Mutations in a minibinder against a bacterial dienelactone hydrolase domain-containing protein

A tyrosine on a β-strand marked the centre of the site on this bacterial dienelactone hydrolase domain-containing protein. The 66-residue minibinder paired its second strand with that strand and placed a helix on either side.

Target: MAAIQNKNVKAVAAYEPGGFVFPEGEVPSKIDGLTGGCAGIPVSTSDFSRLTQIPVVLYFGDYIPEKPSKNLGDENWRVRLQMARKFVETINRHGGNATLVELPKMGIYGNTHFLMQDLNNKRLAELLNDWLVENKL

Starting binder: QLSELFENLKEALKKRPDKPIGFFFSPNGNYAIVVIMKKPVKEFDEKTKEEIRKFVKKNFGIDIKL

The predicted pose of the binder on its target:
């Protein structure tokens, strides 16, 4: 019943997450897709505030369309990326420190959605280390 | 496959020897999460580990084992 306070998590980095939480009353409309779309997940304002107290970074790779796609896998990533953008915006609107890194916008191309098999996985690890340094972690 | 990104993350972060970092992967390998913690996992009691697990599960949707 008491709110779970977790001062033991200092930062989180997530690689291509598929689900995103929002404070009750600020859950975006579901983003419809060809195979089911992406809905935001409501959490209490108290729970969401814990997320705003730590640095959060999300990394998304290549091959994510901006417009509806006939490739059903790519379409799922389209709607997830759109929801990820809303998630980062919402954290920051609440005074948090969230960053969305779309790797192609940094000139890093070719990352698939099976990140373990990508040739540039070393670059991804180096990017994470740089982010940790920037946040004094 | 799953272990390759994990090994590359470990190698890149090797220069940070006192950072208590957990690496977790979804079963299908299309999602990975790195959790930076206040201290090494084995220094937490089981109650605190459960609180960390619940935090990560609730906010990022992955069930981590500490």
């Amino acid at each position: 019943m008491a709110a779970i306070q977790n001062k033991n998590v200092k930062a989180v980095a997530a690689y291509e997450p598929g689900g995103f939480v929002f404070p009750e009353g600020e859950v975006p409309s579901k983003i419809d897709g060809l195979t089911g779309g992406c809905a935001g997940i409501p959490v209490s304002t108290s729970d969401f505030s814990r997320l705003t107290q730590i640095p959060v970074v999300l990394y998304f790779g290549d091959y994510i369309p901006e417009k509806p796609s006939k490739n059903l896998g790519d379409e799922n990533w389209r709607v997830r990326l759109q929801m990820a953008r809303k998630f980062v915006e919402t954290i920051n609107r609440h005074g948090g420190n969230a960053t969305l890194v779309e790797l192609p916008k940094m000139g890093i191309y070719g990352n698939t959605h099976f990140l373990m098999q990508d040739l540039n996985n070393k670059r991804l690890a180096e990017l994470l280390n740089d982010w940790l340094v920037e946040n004094k972690l | 496959q799953l272990s390759e990104l994990f090994e590359n993350l470990k190698e890149a972060l090797k220069k940070r020897p006192d950072k208590p970092i957990g690496f977790f992967f979804s079963p299908n390998g299309n999602y990975a999460i790195v959790v930076i913690m206040k201290k090494p996992v084995k220094e937490f009691d089981e109650k605190t580990k459960e609180e960390i697990r619940k935090f990560v599960k609730k906010n990022f949707g992955i069930d981590i084992k500490l």

All structures were predictions, and the binding outcomes were computed from them, not measured. Binder residues 32–38 formed backbone hydrogen bonds along target residues 8–15, ending at the tyrosine, Y15. Binder helix 1 lay against the target helix around A125, and helix 2 against target V9, V12 and L51. Each design was compared with the reference, the best design up to that point, and all mutations were in the binder.

1. F55Y+F60L was strongly disfavored by the calculation. Binder F55 had packed on target V9, R50 and I54, and F60 on target V12, L51 and V56. An added hydroxyl or a lost ring may have disturbed this largely hydrophobic patch, but no reliable pose emerged.

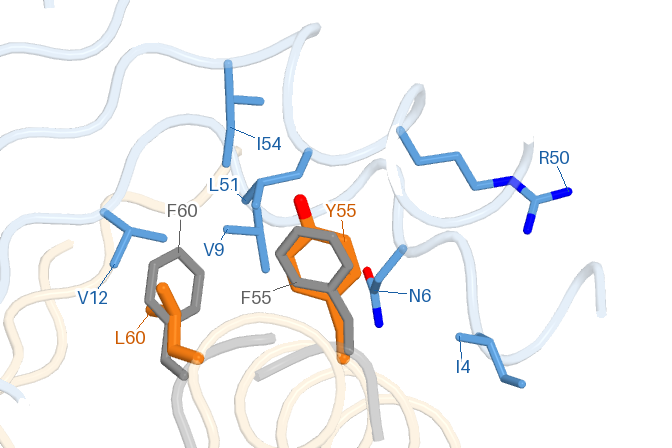
F55Y+F60L near target V9, V12, L51 and I54, with old side chains gray, new ones orange and target residues blue. Here and below, any dashes link polar atoms that lie close in one sampled model; the text goes by what most predictions agree on, which may be fewer bonds.

2. N30D left predicted affinity essentially unchanged, and the reference stayed. The loop asparagine had only grazed target Y15, E16, W77 and H113, whereas aspartate rested on target F114. This peripheral position seemed to tolerate the charge.

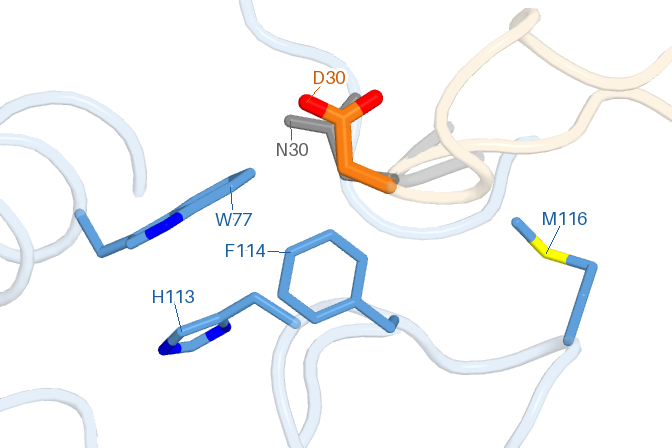
N30D near target W77, H113 and F114.

3. With V35Y+I36V, predicted binding was much weaker. In the paired strand, V35 had contacted target V9, while I36 hydrogen-bonded through its backbone to target K10 and A11 and packed on L132. Tyrosine may have crowded one face or valine underfilled the other; the complex could not be placed with confidence.

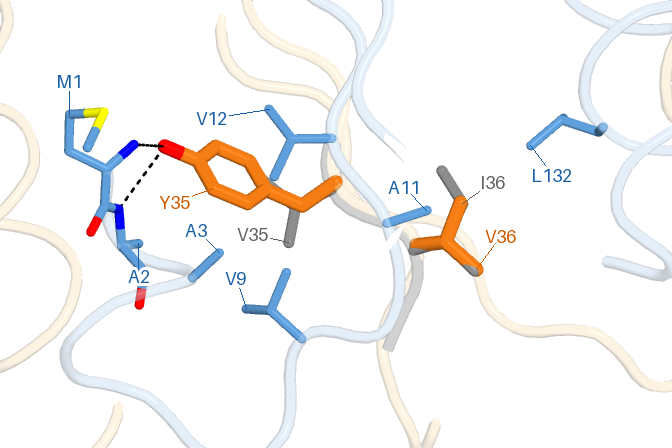
V35Y+I36V near target V9, A11, V12 and L132.

4. V35Q+F44Y gave far lower predicted affinity. Both mutations added polar groups, where V35 had met target V9 and F44 target N8. The pose was again uncertain, although this and design 3 together hinted that position 35 suited a small hydrophobic residue.

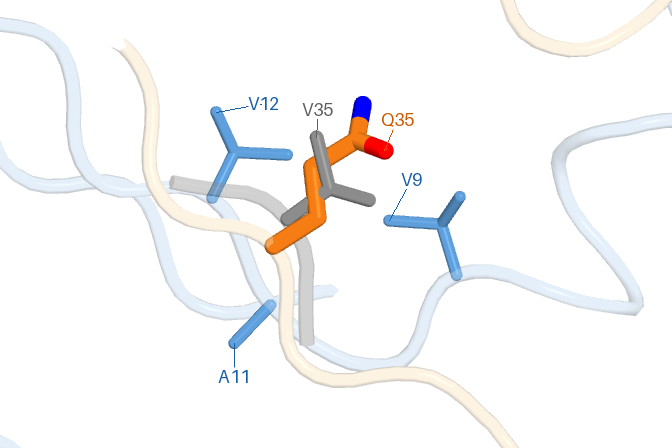
V35Q near target V9, A11 and V12.

5. The calculation strongly disfavored I33K+F55V. Lysine put a charge where I33 had packed on target V12, and valine removed the ring that covered target V9 and I54. Either could have been costly, and no dependable model was obtained.

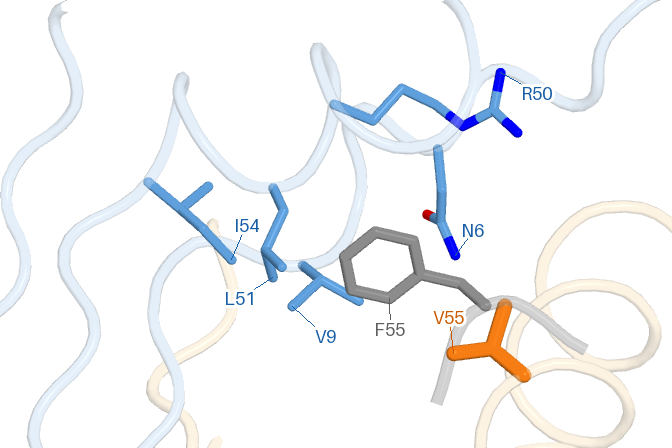
F55V, laid onto the earlier design's pose, near target V9, R50, L51 and I54.

6. N8E+F55I also had much weaker predicted binding. Glutamate might have complemented target K122, which binder N8 had touched, but there was no trustworthy pose in which to check. Isoleucine kept position 55 hydrophobic, so the loss of the ring's breadth was one possible cause.

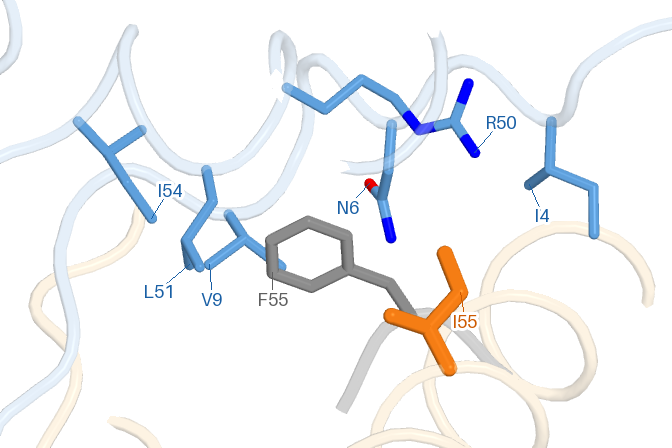
F55I, laid onto the earlier design's pose, near target V9, R50, L51 and I54.

7. E4K+A12M was favored by the calculation and became the reference. In helix 1, E4 had made no consistent contact, whereas K4 lay against target N121. A12 had touched target A125, while the longer methionine reached L128, N129 and L132. Covering these leucines plausibly helped, though the two mutations were not separated.

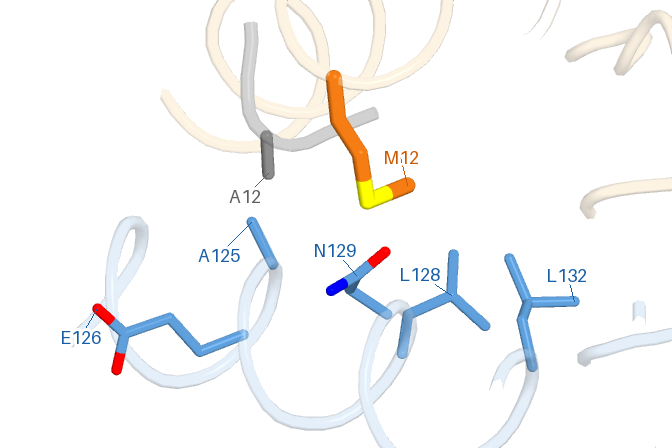
A12M near target A125, L128, N129 and L132.

8. For L5Q+I33S, predicted affinity was far lower. L5 had packed on target Y15, N121 and L124; glutamine instead contacted target L115 and hydrogen-bonded to its backbone. Serine scarcely reached the target strand, where I33 had covered V12 and A14. The new bond apparently did not repay the lost hydrophobic packing.

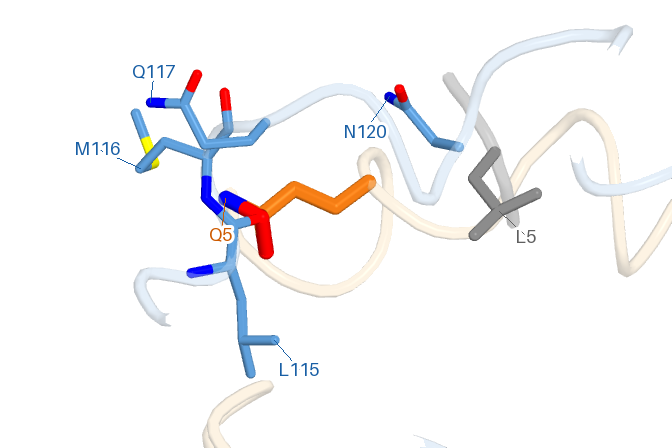
L5Q near target L115, M116 and Q117, with the old binder laid onto the new pose.

9. M12H+F55Y made predicted binding much weaker. Histidine contacted target E126 and N129 but lost methionine's contacts with L128 and L132. Tyrosine met target N6 and V9, giving up R50, L51 and I54. Both positions thus traded leucine contacts for polar neighbours, a likely source of the loss.

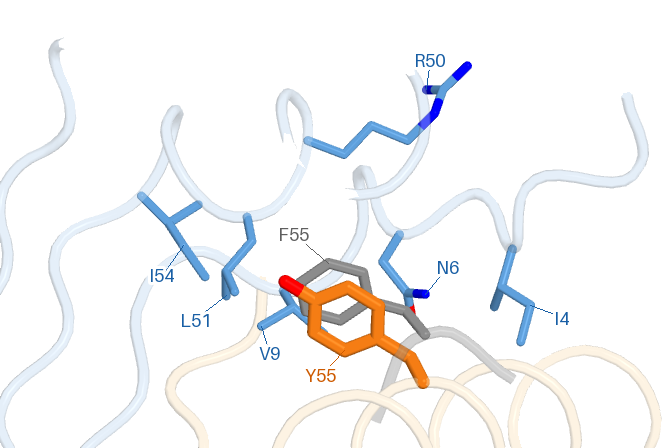
F55Y near target N6, V9, R50, L51 and I54.

10. A32L+T48E raised predicted affinity, and both mutations were carried forward. L32 kept the backbone hydrogen bond to target Y15 and added packing that alanine lacked in the reference. Position 48 only brushed target N8 before and after, although binder E51 gained a hydrogen bond to that residue. Leucine against the tyrosine was the more direct explanation, but it was not tested alone.

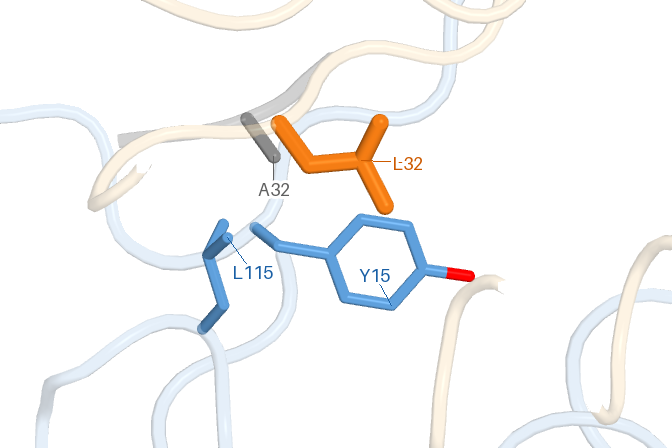
A32L near target Y15 and L115.

11. With N8S, predicted binding was stronger, and this design became the reference. Asparagine had contacted target K122; serine lay against target N121, and the backbones of binder K4 and L5 gained hydrogen bonds to target D118. The smaller side chain may have let the start of helix 1 settle nearer that aspartate, whose charge suits the free amide groups at a helix N-terminus.

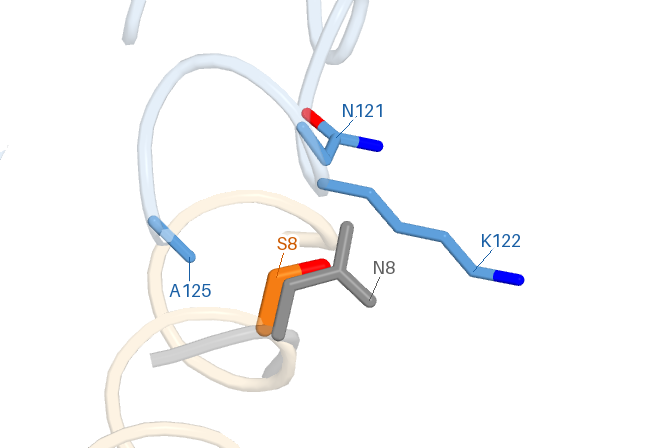
N8S near target N121, K122 and A125.

12. I52V+N59V was disfavored by the calculation. The shorter V52 kept target V9 but lost target N8. V59 contacted target L51 as asparagine had, while binder F60 lost that contact. Helix 2 may have fitted less closely, and valine is also a poor helix former.

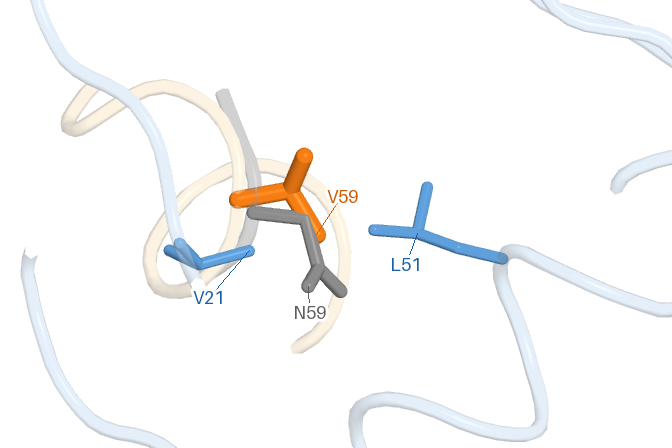
N59V near target V21 and L51.

13. F60Q alone gave far lower predicted affinity. The phenylalanine had sat among target V12, A14, L51 and V56, whereas glutamine left all of them and contacted target A2. This pocket appeared to need a large nonpolar side chain, consistent with design 1.

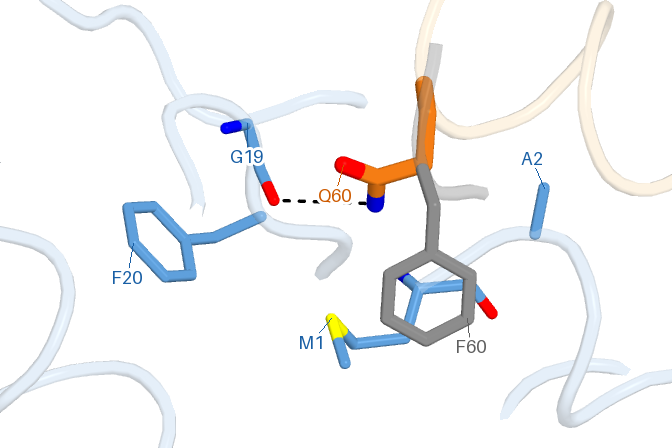
F60Q near target M1, A2, G19 and F20, with the old binder laid onto the new pose.

14. Predicted binding was weaker for M12H+K58D. Histidine retained target A125 and E126 but lost N129. Aspartate replaced the salt bridge from K58 to target D47 with a close pair of like charges, which was probably repulsive. The helix 1 hydrogen bonds to target D118 also disappeared.

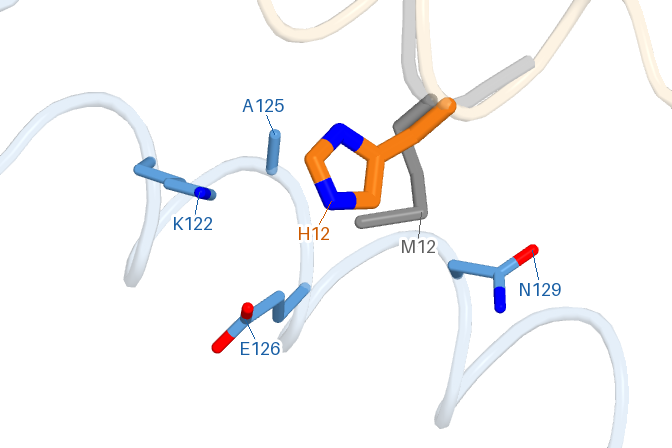
M12H near target A125, E126 and N129.

15. L9I+N30D lowered predicted affinity. I9 contacted target Y15, A125 and L128, as leucine had. D30 lost the packing that N30 now made on target F114 and only skimmed H113, while binder F25, V34 and F60 each lost some packing. Since N30D had been neutral in design 2, its effect may have depended on the surrounding sequence.

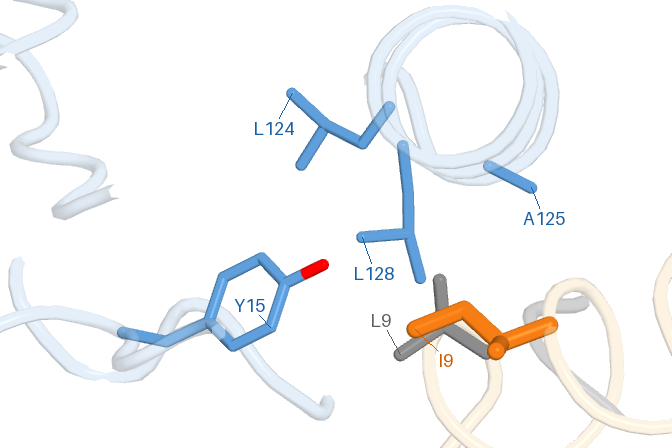
L9I near target Y15, L124, A125 and L128.

16. R16L+L32Y was strongly disfavored by the calculation. R16 had packed on target L132 and hydrogen-bonded to the backbone of target L137; leucine, unable to make that side-chain bond, contacted L128 instead. Y32 kept its hold on target Y15 and reached L115, but binder L5 lost Y15. Either the missing arginine or crowding by the larger ring could have been responsible.

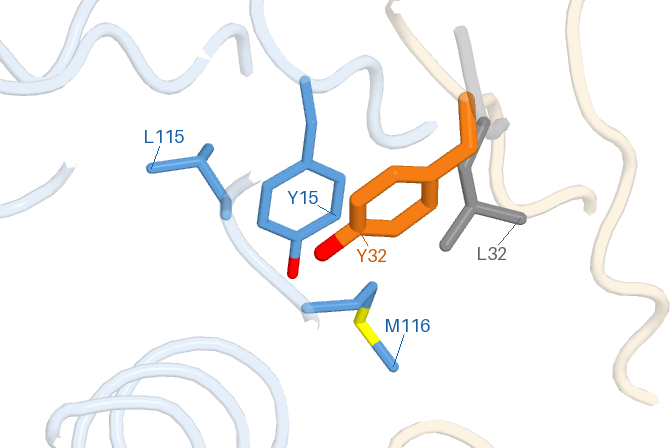
L32Y near target Y15, L115 and M116.

17. L9I alone left predicted binding about the same and was not carried forward. Isoleucine preserved the contacts with target Y15, A125 and L128, although the bond from binder L5 to target D118 was lost. The decline in design 15 therefore probably involved N30D, by itself or together with L9I.

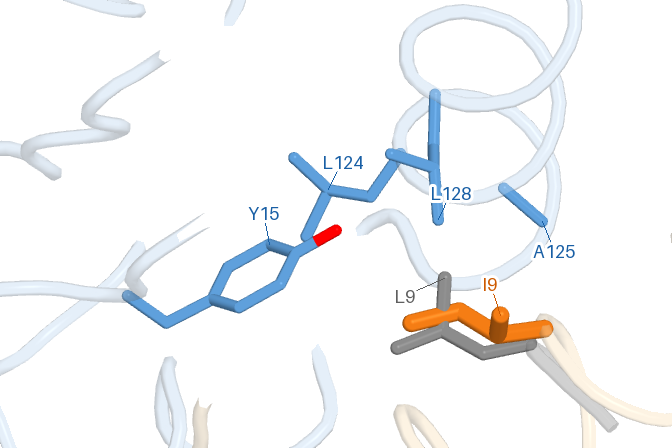
L9I near target Y15, L124, A125 and L128.

The best design overall was design 11, carrying E4K+N8S+A12M+A32L+T48E. Its interface was modelled with confidence, and its predicted affinity was far higher than that of the starting binder.

Final binder: QLSKLFESLKEMLKKRPDKPIGFFFSPNGNYLIVVIMKKPVKEFDEKEKEEIRKFVKKNFGIDIKL

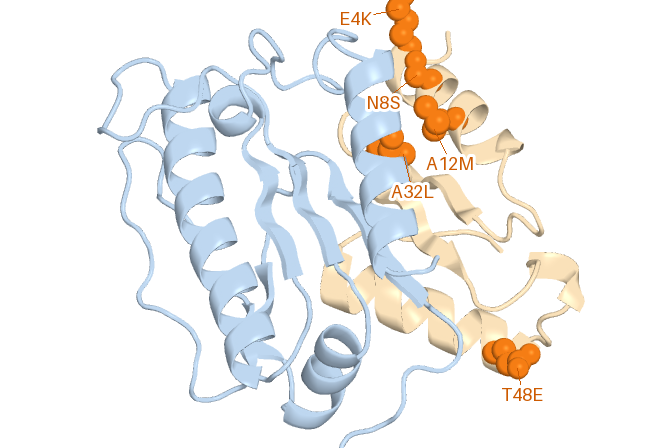
The final complex, with the target pale blue, the binder pale orange and side chains that differ from the start shown as orange spheres.

The predictions favored a binder strand paired with target residues 8–15 and flanked by hydrophobic side chains: L32 on target Y15, I33 on A14, V35 on V9 and I36 on L132. In helix 1, they favored leucine at position 5, leucine or isoleucine at 9, a small serine at 8 and methionine at 12. In helix 2, they favored phenylalanine at 55 and 60, with the single-mutation evidence resting on 60. Binder R16 and K58 supplied polar contacts to the target L137 backbone and D47.

The clearest change to avoid was a polar residue in the F60 pocket. Designs with polar residues at 5, 33 or 35, any tested replacement of F55, histidine at 12, leucine at 16, tyrosine at 32 or an acid at 58 were also disfavored by the calculation, although each of these changes was tested only alongside another mutation.